Side-chain replacements in a minibinder against an Acinetobacter Sel1 repeat protein

The site on this Sel1 repeat family protein from Acinetobacter posed a mixed chemical problem. Acidic side chains such as aspartate and glutamate lay among aromatic and aliphatic ones, so a binder had to accommodate charge while covering nonpolar surface. All structures were modelled, and each gain, loss or preservation of binding was assessed by computation, not measured.

Target sequence: MDSELFDQANEAWENNDFLTAFQLMELSAKKGDIYAFNTLGYFYDEGVGVNVDKNKAFEWYKKSAQSGDIAGILNLANFYKNLNKMEQAKYWWNKGILLGDGDSALDYAMVLIERKSKNINKIKDLLLIASQVDEKYMSEDSIDKLKVLLDSMQTLDNNQHKVKTLSEQ

Starting 85-residue minibinder: GRRIFMSREAFAGRLKRLLARSADDAEKYVSVFEKAMDFYVEQGLNRYIRELNEEYKKETKGMTAEEKVEKVKEFLRKAIKILED

A model of the two together, with the target as the first chain:
């Protein structure tokens, strides 16, 4: 898993040497460093040192996800979601959940909420799964999103209780 | 949607590589570390590591690179433990 090329590519990126970062990351990926697969996909996806190429981003994310890298799994699921290929997106979110990843559960729940799913129990189950992951294993953005969503679900439950109580009077 | 460029495992690997670098050139050792940490902290990868970095900057204010070397190693050991424990 350790690669000198991956390390040198990241150092170049940290110093804003985007072309060098891309060239070294590509070499690292071609030598089979599984963590370079996802980052190279990200470079094509965002245009870091290379022209944006969403098809290449997708193929490298796929290779990363198939290697078990959580970052690749999340990015691949998001790509399938954006293509409206929800069965494939669900497959990869569930793979991440099986590997203990809270962001996979969170992203799945967020998509169900965005699509106005009536399966409220599934959404609550996914948010519970995400909330059980130690926060030190989650990104800051994910911790913040989860807190907002959990608060929103509590507020919705309280409001539904108030409406039900009034209608029973 | 923000893309995820690095997994927790890849990030821990990068920190282990920073820890393993020779500190014979203290200025370079510290500079490479500080630039890397500013980059990763800005990306929001881990709240606990951002908080550690804030403490590091307060504790090392006014120190020379030679004085910082052991603080950098202490930081890296703690950060790796956060990512792997």
């Amino acid at each position: 898993m350790d690669s000198e090329l991956f390390d040198q590519a990241n150092e170049a990126w940290e110093n804003n040497d985007f072309l060098t970062a891309f060239q070294l990351m590509e070499l690292s990926a071609k030598k089979g460093d599984i963590y370079a697969f996802n980052t190279l996909g990200y470079f094509y996806d965002e245009g870091v040192g290379v022209n944006v190429d969403k098809n290449k981003a997708f193929e490298w994310y796929k290779k990363s996800a198939q290697s078990g890298d959580i970052a690749g799994i999340l990015n691949l699921a998001n790509f399938y979601k954006n293509l409206n290929k929800m069965e494939q997106a669900k497959y990869w979110w569930n793979k991440g959940i099986l590997l203990g990843d809270g962001d996979s559960a969170l992203d799945y729940a967020m998509v169900l909420i965005e699509r106005k799913s009536k399966n409220i129990n599934k959404i609550k189950d996914l948010l519970l799964i995400a909330s059980q992951v130690d926060e030190k294993y989650m990104s800051e953005d994910s911790i913040d999103k989860l807190k907002v969503l959990l608060d929103s679900m509590q507020t919705l439950d309280n409001n539904q209780h108030k409406v039900k109580t009034l209608s029973e009077q | 949607g923000r893309r995820i460029f690095m997994s927790r495992e890849a990030f821990a690997g990068r920190l282990k590589r920073l820890l393993a670098r020779s500190a014979d050139d203290a200025e370079k050792y510290v500079s490479v570390f500080e630039k890397a940490m500013d980059f990763y902290v800005e990306q929001g990868l881990n709240r606990y590591i951002r908080e550690l970095n804030e403490e590091y900057k307060k504790e090392t204010k006014g120190m020379t690179a030679e004085e910082k070397v052991e603080k950098v190693k202490e930081f890296l050991r703690k950060a790796i433990k956060i990512l792997e424990d």

Each trial altered the template, meaning the best design up to that point. Replaced residues belong to the binder, and the residues they touched belong to the target.

Trial 1. Ser7 to Ile was combined with Arg17 to Asn. Ser7, in the N-terminal loop, had hydrogen-bonded to target Asp69, and Arg17, in helix 1, had lain against Ser3 and Asp7. Computed binding was essentially unchanged, and the template stayed. Ile7 packed against Tyr35 and Ala71, while Asn17 hydrogen-bonded to Ser3 and Asp7, so new contacts may have offset those lost.

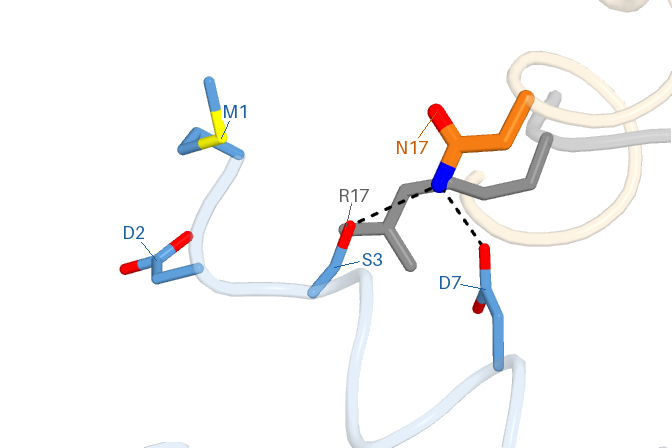
Arg17 to Asn near target Ser3 and Asp7, with the old side chain gray, the new one orange and target residues blue. These views use one predicted model apiece and draw its polar contacts as dashes; the text follows the consensus of the predictions, so the two can differ.

Trial 2. The replacements were Arg14 to Tyr in helix 1 and Leu45 to Gln in a loop. Arg14 had formed salt bridges with target Asp7 and Glu14, whereas Leu45 only grazed Met138, Ser139 and Glu140. The pair came out ahead in the prediction and became the template. Tyr14 lay against Asp7, Asn10 and Glu14, hydrogen-bonding to the last. Gln45 made little contact, though its amide may have suited the acidic surroundings. Neither could be credited alone.

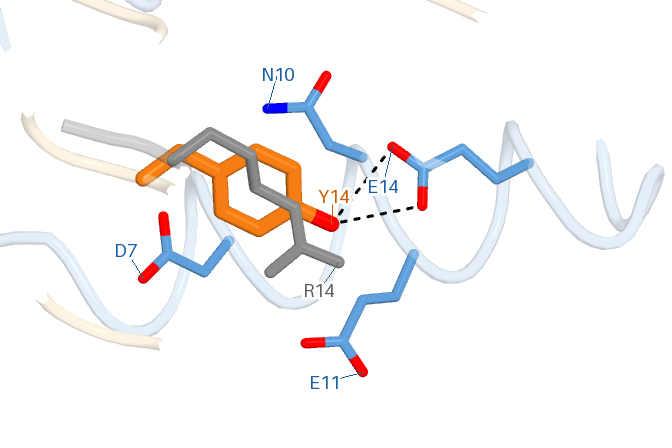
Arg14 to Tyr, with target Asp7, Asn10, Glu11 and Glu14.

Trial 3. Arg3 to Met removed a loop residue that paired with target Asp45 and Glu46, close to the like-charged Lys54. Arg47 to Lys changed a helix 3 residue resting on Glu140. Computed binding held level, leaving the template in place. Met3 settled among Tyr42, Tyr61, Asn75, Asn78 and Phe79, and Lys47 gained a salt bridge to Glu135. Aromatic packing plausibly made up for lost ion pairs.

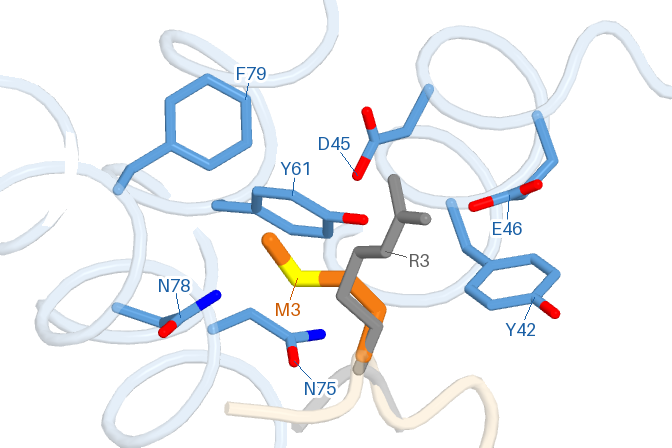
Arg3 to Met, with target Tyr42, Asp45, Glu46, Tyr61 and Phe79.

Trial 4. Arg3 to Asn, at the same acidic patch, accompanied Gln45 to Ala, at a position that scarcely touched the target. Computed binding went down sharply, and the pair was dropped. Asn3 touched Tyr42 and hydrogen-bonded to Asp45 and Glu46, while Ala45 made a backbone hydrogen bond with Glu140. Asparagine may have offered neither arginine's charge nor methionine's reach, although losing Gln45 could also have mattered.

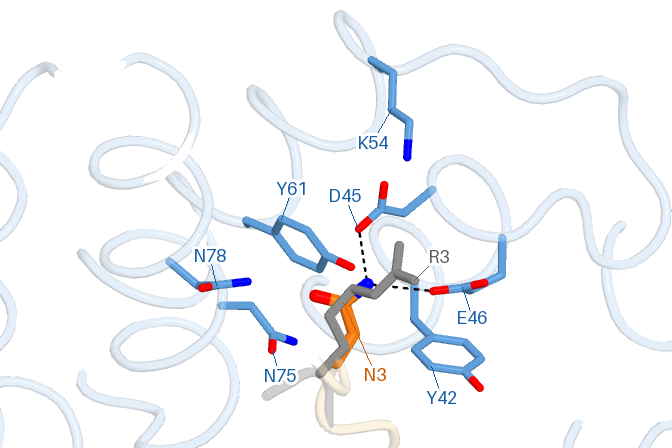
Arg3 to Asn, with target Tyr42, Asp45, Glu46 and Lys54.

Trial 5. Ala36 to Asn, in helix 2, was tested with Arg47 to Asn. Ala36 had brushed target Glu14, and Arg47 had rested on Glu140. This variant came out far behind in the prediction and was discarded. Asn36 hydrogen-bonded to Glu14, and Asn47 still touched Glu140. The contacts explained little, but lost positive charge or asparagine's poor fit in helices might have contributed.

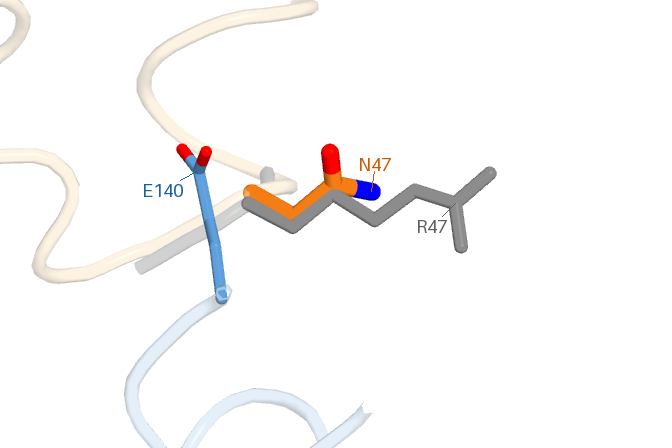
Arg47 to Asn beside target Glu140.

Trial 6. Ser7 to Phe and Arg50 to Leu replaced, respectively, a hydrogen-bond partner of target Asp69 and a helix 3 salt-bridge partner of Glu140. A large fall in computed binding followed, so the template was kept. The binder shifted position, with Phe7 finding no stable contact and Leu50 hardly reaching Glu140. The ring's bulk, the missing ion pair or both could have been responsible.

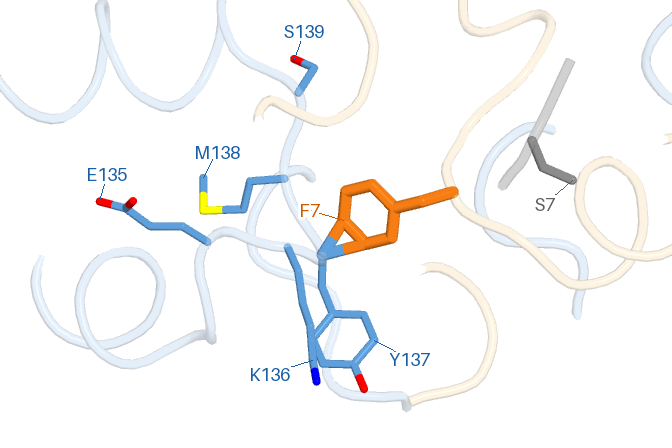
Ser7 to Phe, with the old binder laid onto the new pose and target residues Glu135 to Ser139 drawn.

Trial 7. Phe39 to Met was made alone, at a helix 2 position lying against target Trp13 and Glu14. Computed binding went up, and the variant became the template. Met39 kept the same partners, and binder Arg2 gained packing against target Asp107. A flexible nonpolar chain may have fitted the tryptophan more easily, though the contacts did not establish this.

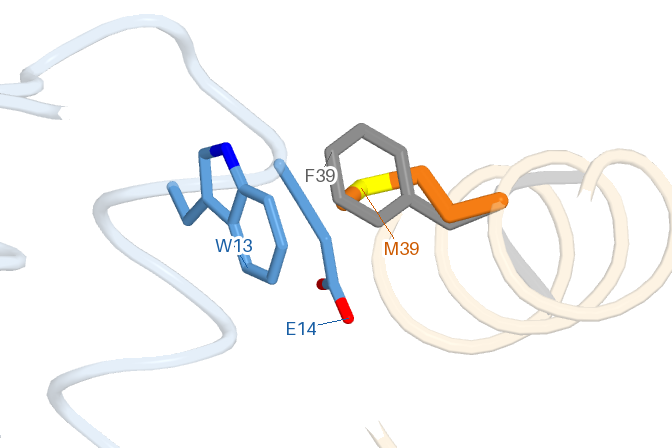
Phe39 to Met against target Trp13 and Glu14.

Trial 8. Tyr14 to Arg restored the original residue where tyrosine had touched target Asp7, Asn10 and Glu14. Ile49 to Leu changed a helix 3 residue without steady target contact. Together they came out ahead in the prediction and were carried forward. Arg14 packed against Phe6 and Asn10 and formed a salt bridge with Glu14. Leu49 remained off the interface, so any benefit was presumably indirect. The result cautioned against crediting tyrosine for trial 2.

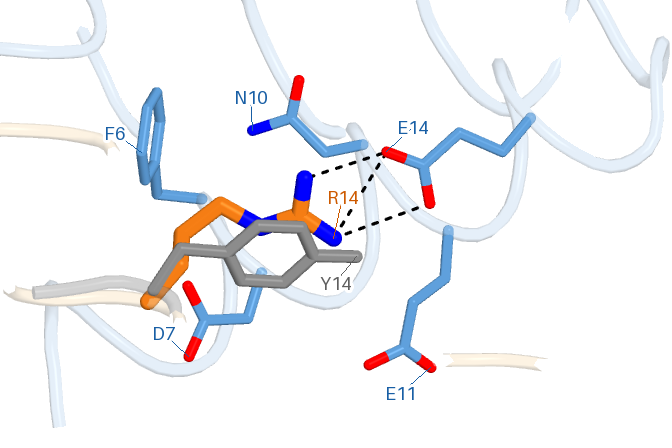
Tyr14 to Arg, with target Phe6, Asp7, Asn10 and Glu14.

Trial 9. Arg3 to Lys was the only replacement. The arginine had lain against target Tyr42 and paired with Asp45 and Glu46. The prediction showed no real difference, and the template stood. Lys3 reproduced these contacts, suggesting that either long cation could serve.

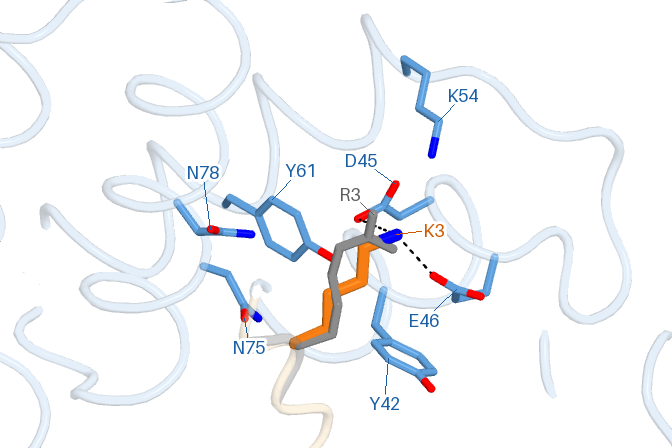
Arg3 to Lys, with target Tyr42, Asp45, Glu46 and Lys54.

Trial 10. Arg2 to Trp was paired with Tyr48 to Gln. Arg2, in the N-terminal loop, had touched target Leu74, formed salt bridges with Asp103 and Asp107, and hydrogen-bonded to Ser139 and Ser142. Tyr48, in helix 3, had rested on Lys136. Computed binding barely moved, and neither replacement was adopted. Trp2 retained only Leu74, Gln48 skimmed Lys136, and binder Arg47 gained a salt bridge to Glu140. Arg2's polar network apparently mattered less than its extent implied.

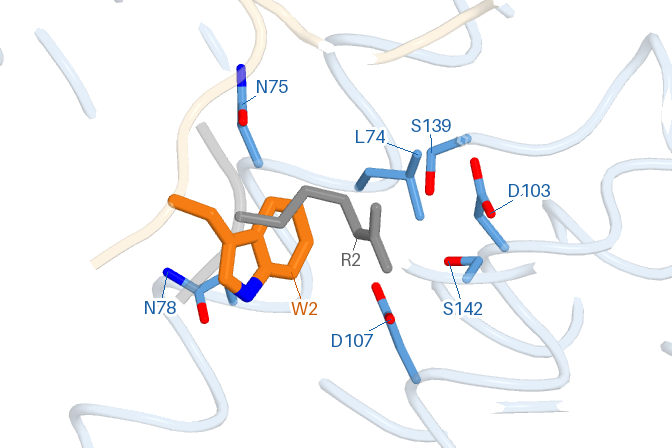
Arg2 to Trp, with target Leu74, Asp103, Asp107, Ser139 and Ser142.

Trial 11. The replacements were Ile4 to Tyr and Arg17 to Tyr. Ile4, a loop residue, had packed against target Ala71 and Leu74, with backbone hydrogen bonds to Asn38 and Asn75. Arg17 had paired with Asp7. The variant came out behind in the prediction and was set aside. Tyr4 preserved its predecessor's contacts, while Tyr17 lay against Glu4 and Asp7 without a salt bridge. Binder Arg2 lost packing on Leu74 and Asp103, perhaps through crowding by Tyr4, but the cause was not isolated.

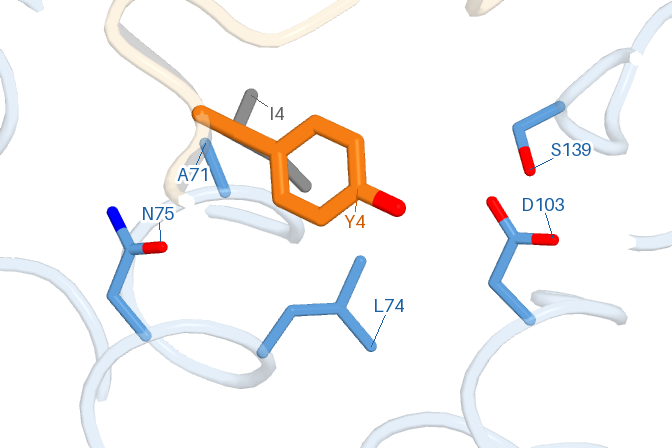
Ile4 to Tyr, with target Ala71, Leu74 and Asn75.

Trial 12. Ser7 to Ala removed the hydroxyl bonded to target Asp69, and Met39 to Phe returned a ring beside Trp13 and Glu14. Computed binding stayed about the same, as did the template. Ala7 lightly touched Asp69 and Ala71, and Phe39 kept methionine's partners. The serine's hydrogen bond seemed dispensable, and methionine's earlier advantage either depended on context or was offset here.

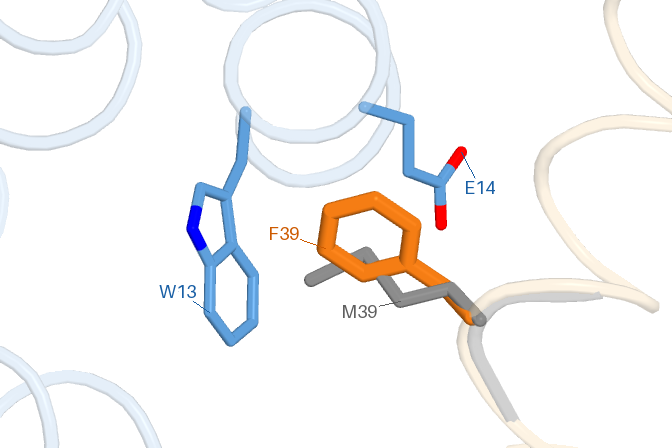
Met39 to Phe against target Trp13 and Glu14.

Trial 13. Arg17 to Val and Arg21 to Leu replaced the salt-bridge partners of target Asp7 and Glu11, in helix 1 and the following loop. Computed binding went down steeply, and the pair was rejected. No reliable pose emerged. Placing nonpolar groups opposite these carboxylates was the likely problem, given that polar Asn17 had been tolerated.

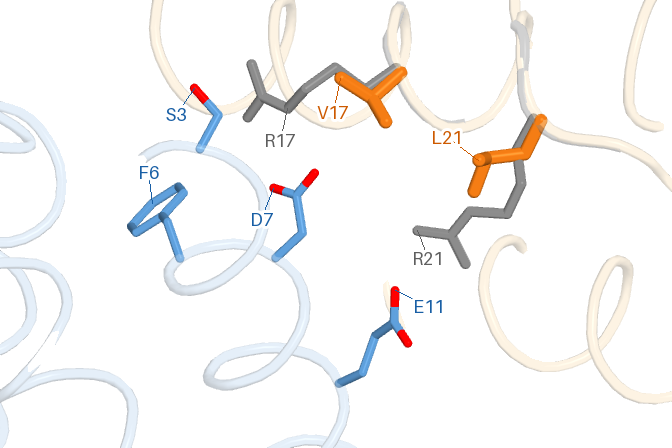
Arg17 to Val and Arg21 to Leu, laid onto the earlier design's pose, with target Ser3, Phe6, Asp7 and Glu11.

Trial 14. Phe5 to Ile was combined with Ser7 to Met. Phe5, in the N-terminal loop, had packed against target Trp13 and Tyr42, its backbone bonded to Asn38 and Thr39. Ser7 had engaged Asp69. In the prediction this variant came out well behind, and it was not kept. Ile5 retained the same partners, and Met7 moved against Ile70 and Ala71. Isoleucine may have covered the aromatic surface less fully, or methionine may have been too long.

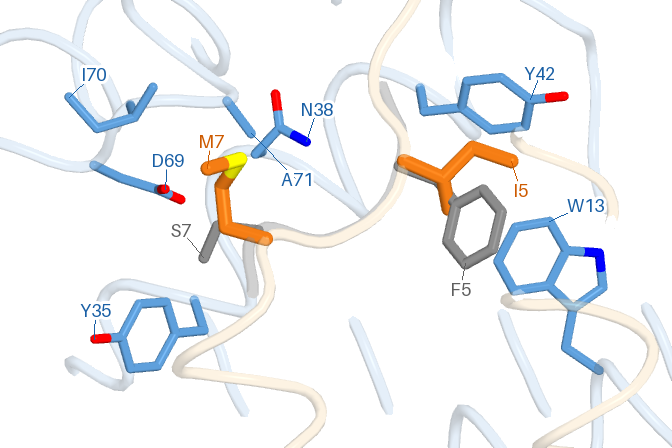
Phe5 to Ile and Ser7 to Met, with target Trp13, Tyr42, Asp69, Ile70 and Ala71.

Trial 15. Arg2 to Lys alone altered the residue linking target Asp103, Asp107, Ser139 and Ser142. Computed binding was effectively preserved, and the template was retained. Lys2 merely brushed Asn75, again suggesting that this network contributed little overall.

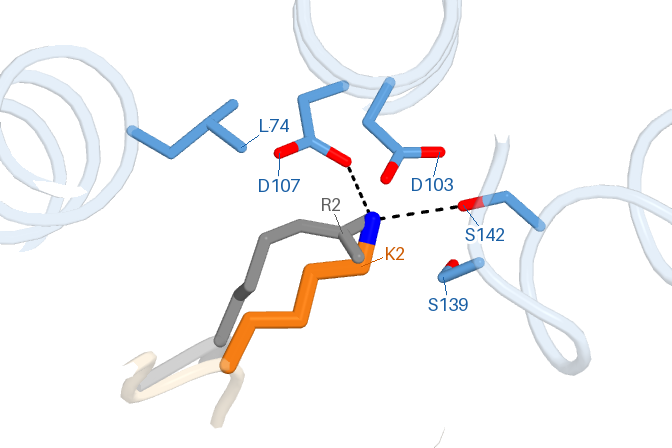
Arg2 to Lys, with target Leu74, Asp103, Asp107, Ser139 and Ser142.

Trial 16. Ala10 to Asp was made with Ala36 to Phe. Ala10, in helix 1, had nestled against target Phe6 and Tyr35, and Ala36 had grazed Glu14. Computed binding went down heavily, so the template remained. The complex could not be placed with confidence. A carboxylate against aromatic rings on an acidic surface was probably unfavorable, and Phe36 may have lacked room.

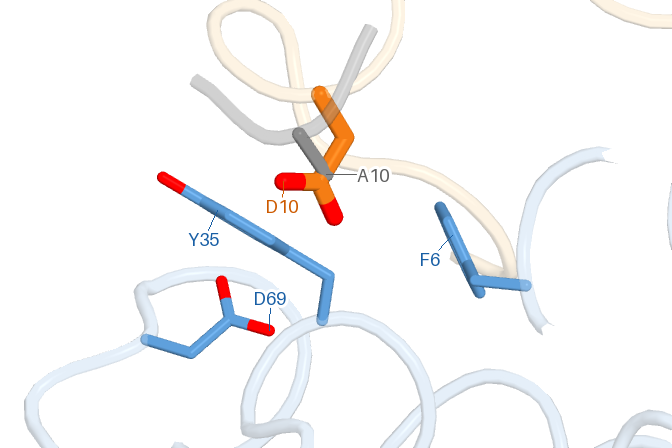
Ala10 to Asp, with target Phe6, Tyr35 and Asp69.

The best design was the template from trial 8, which came out far ahead of the start in the prediction and had a confidently modelled interface. Its net replacements were Phe39 to Met, Leu45 to Gln and Ile49 to Leu.

Final sequence: GRRIFMSREAFAGRLKRLLARSADDAEKYVSVFEKAMDMYVEQGQNRYLRELNEEYKKETKGMTAEEKVEKVKEFLRKAIKILED

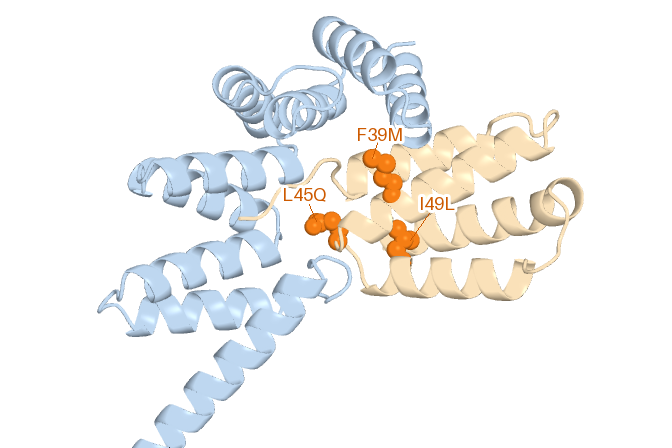
The final complex, with the target pale blue, the binder pale orange and side chains differing from the start as orange spheres.

The predictions favored a nonpolar center bordered by positive charge, although paired replacements left most individual contributions uncertain. At the center, binder Ile4 and Phe5 combined backbone hydrogen bonds with packing on target Ala71, Leu74, Trp13 and Tyr42. Small Ala10 fitted against target Phe6 and Tyr35, and methionine or phenylalanine at binder position 39 covered Trp13. Around them, binder Arg14, Arg17 and Arg21 met target Glu14, Asp7 and Glu11, while binder Arg47 and Arg50 faced Glu135 and Glu140. On the binder, position 3 accepted long side chains (Arg, Lys or Met), position 7 accepted Ser, Ala or Ile, and position 2 was permissive. The predictions argued against stripping polarity from positions 17 and 21 together and, more tentatively, against losing the cations at 47 or 50, enlarging Ile4 or Ala36, replacing the Phe5 ring, or putting an acid at position 10.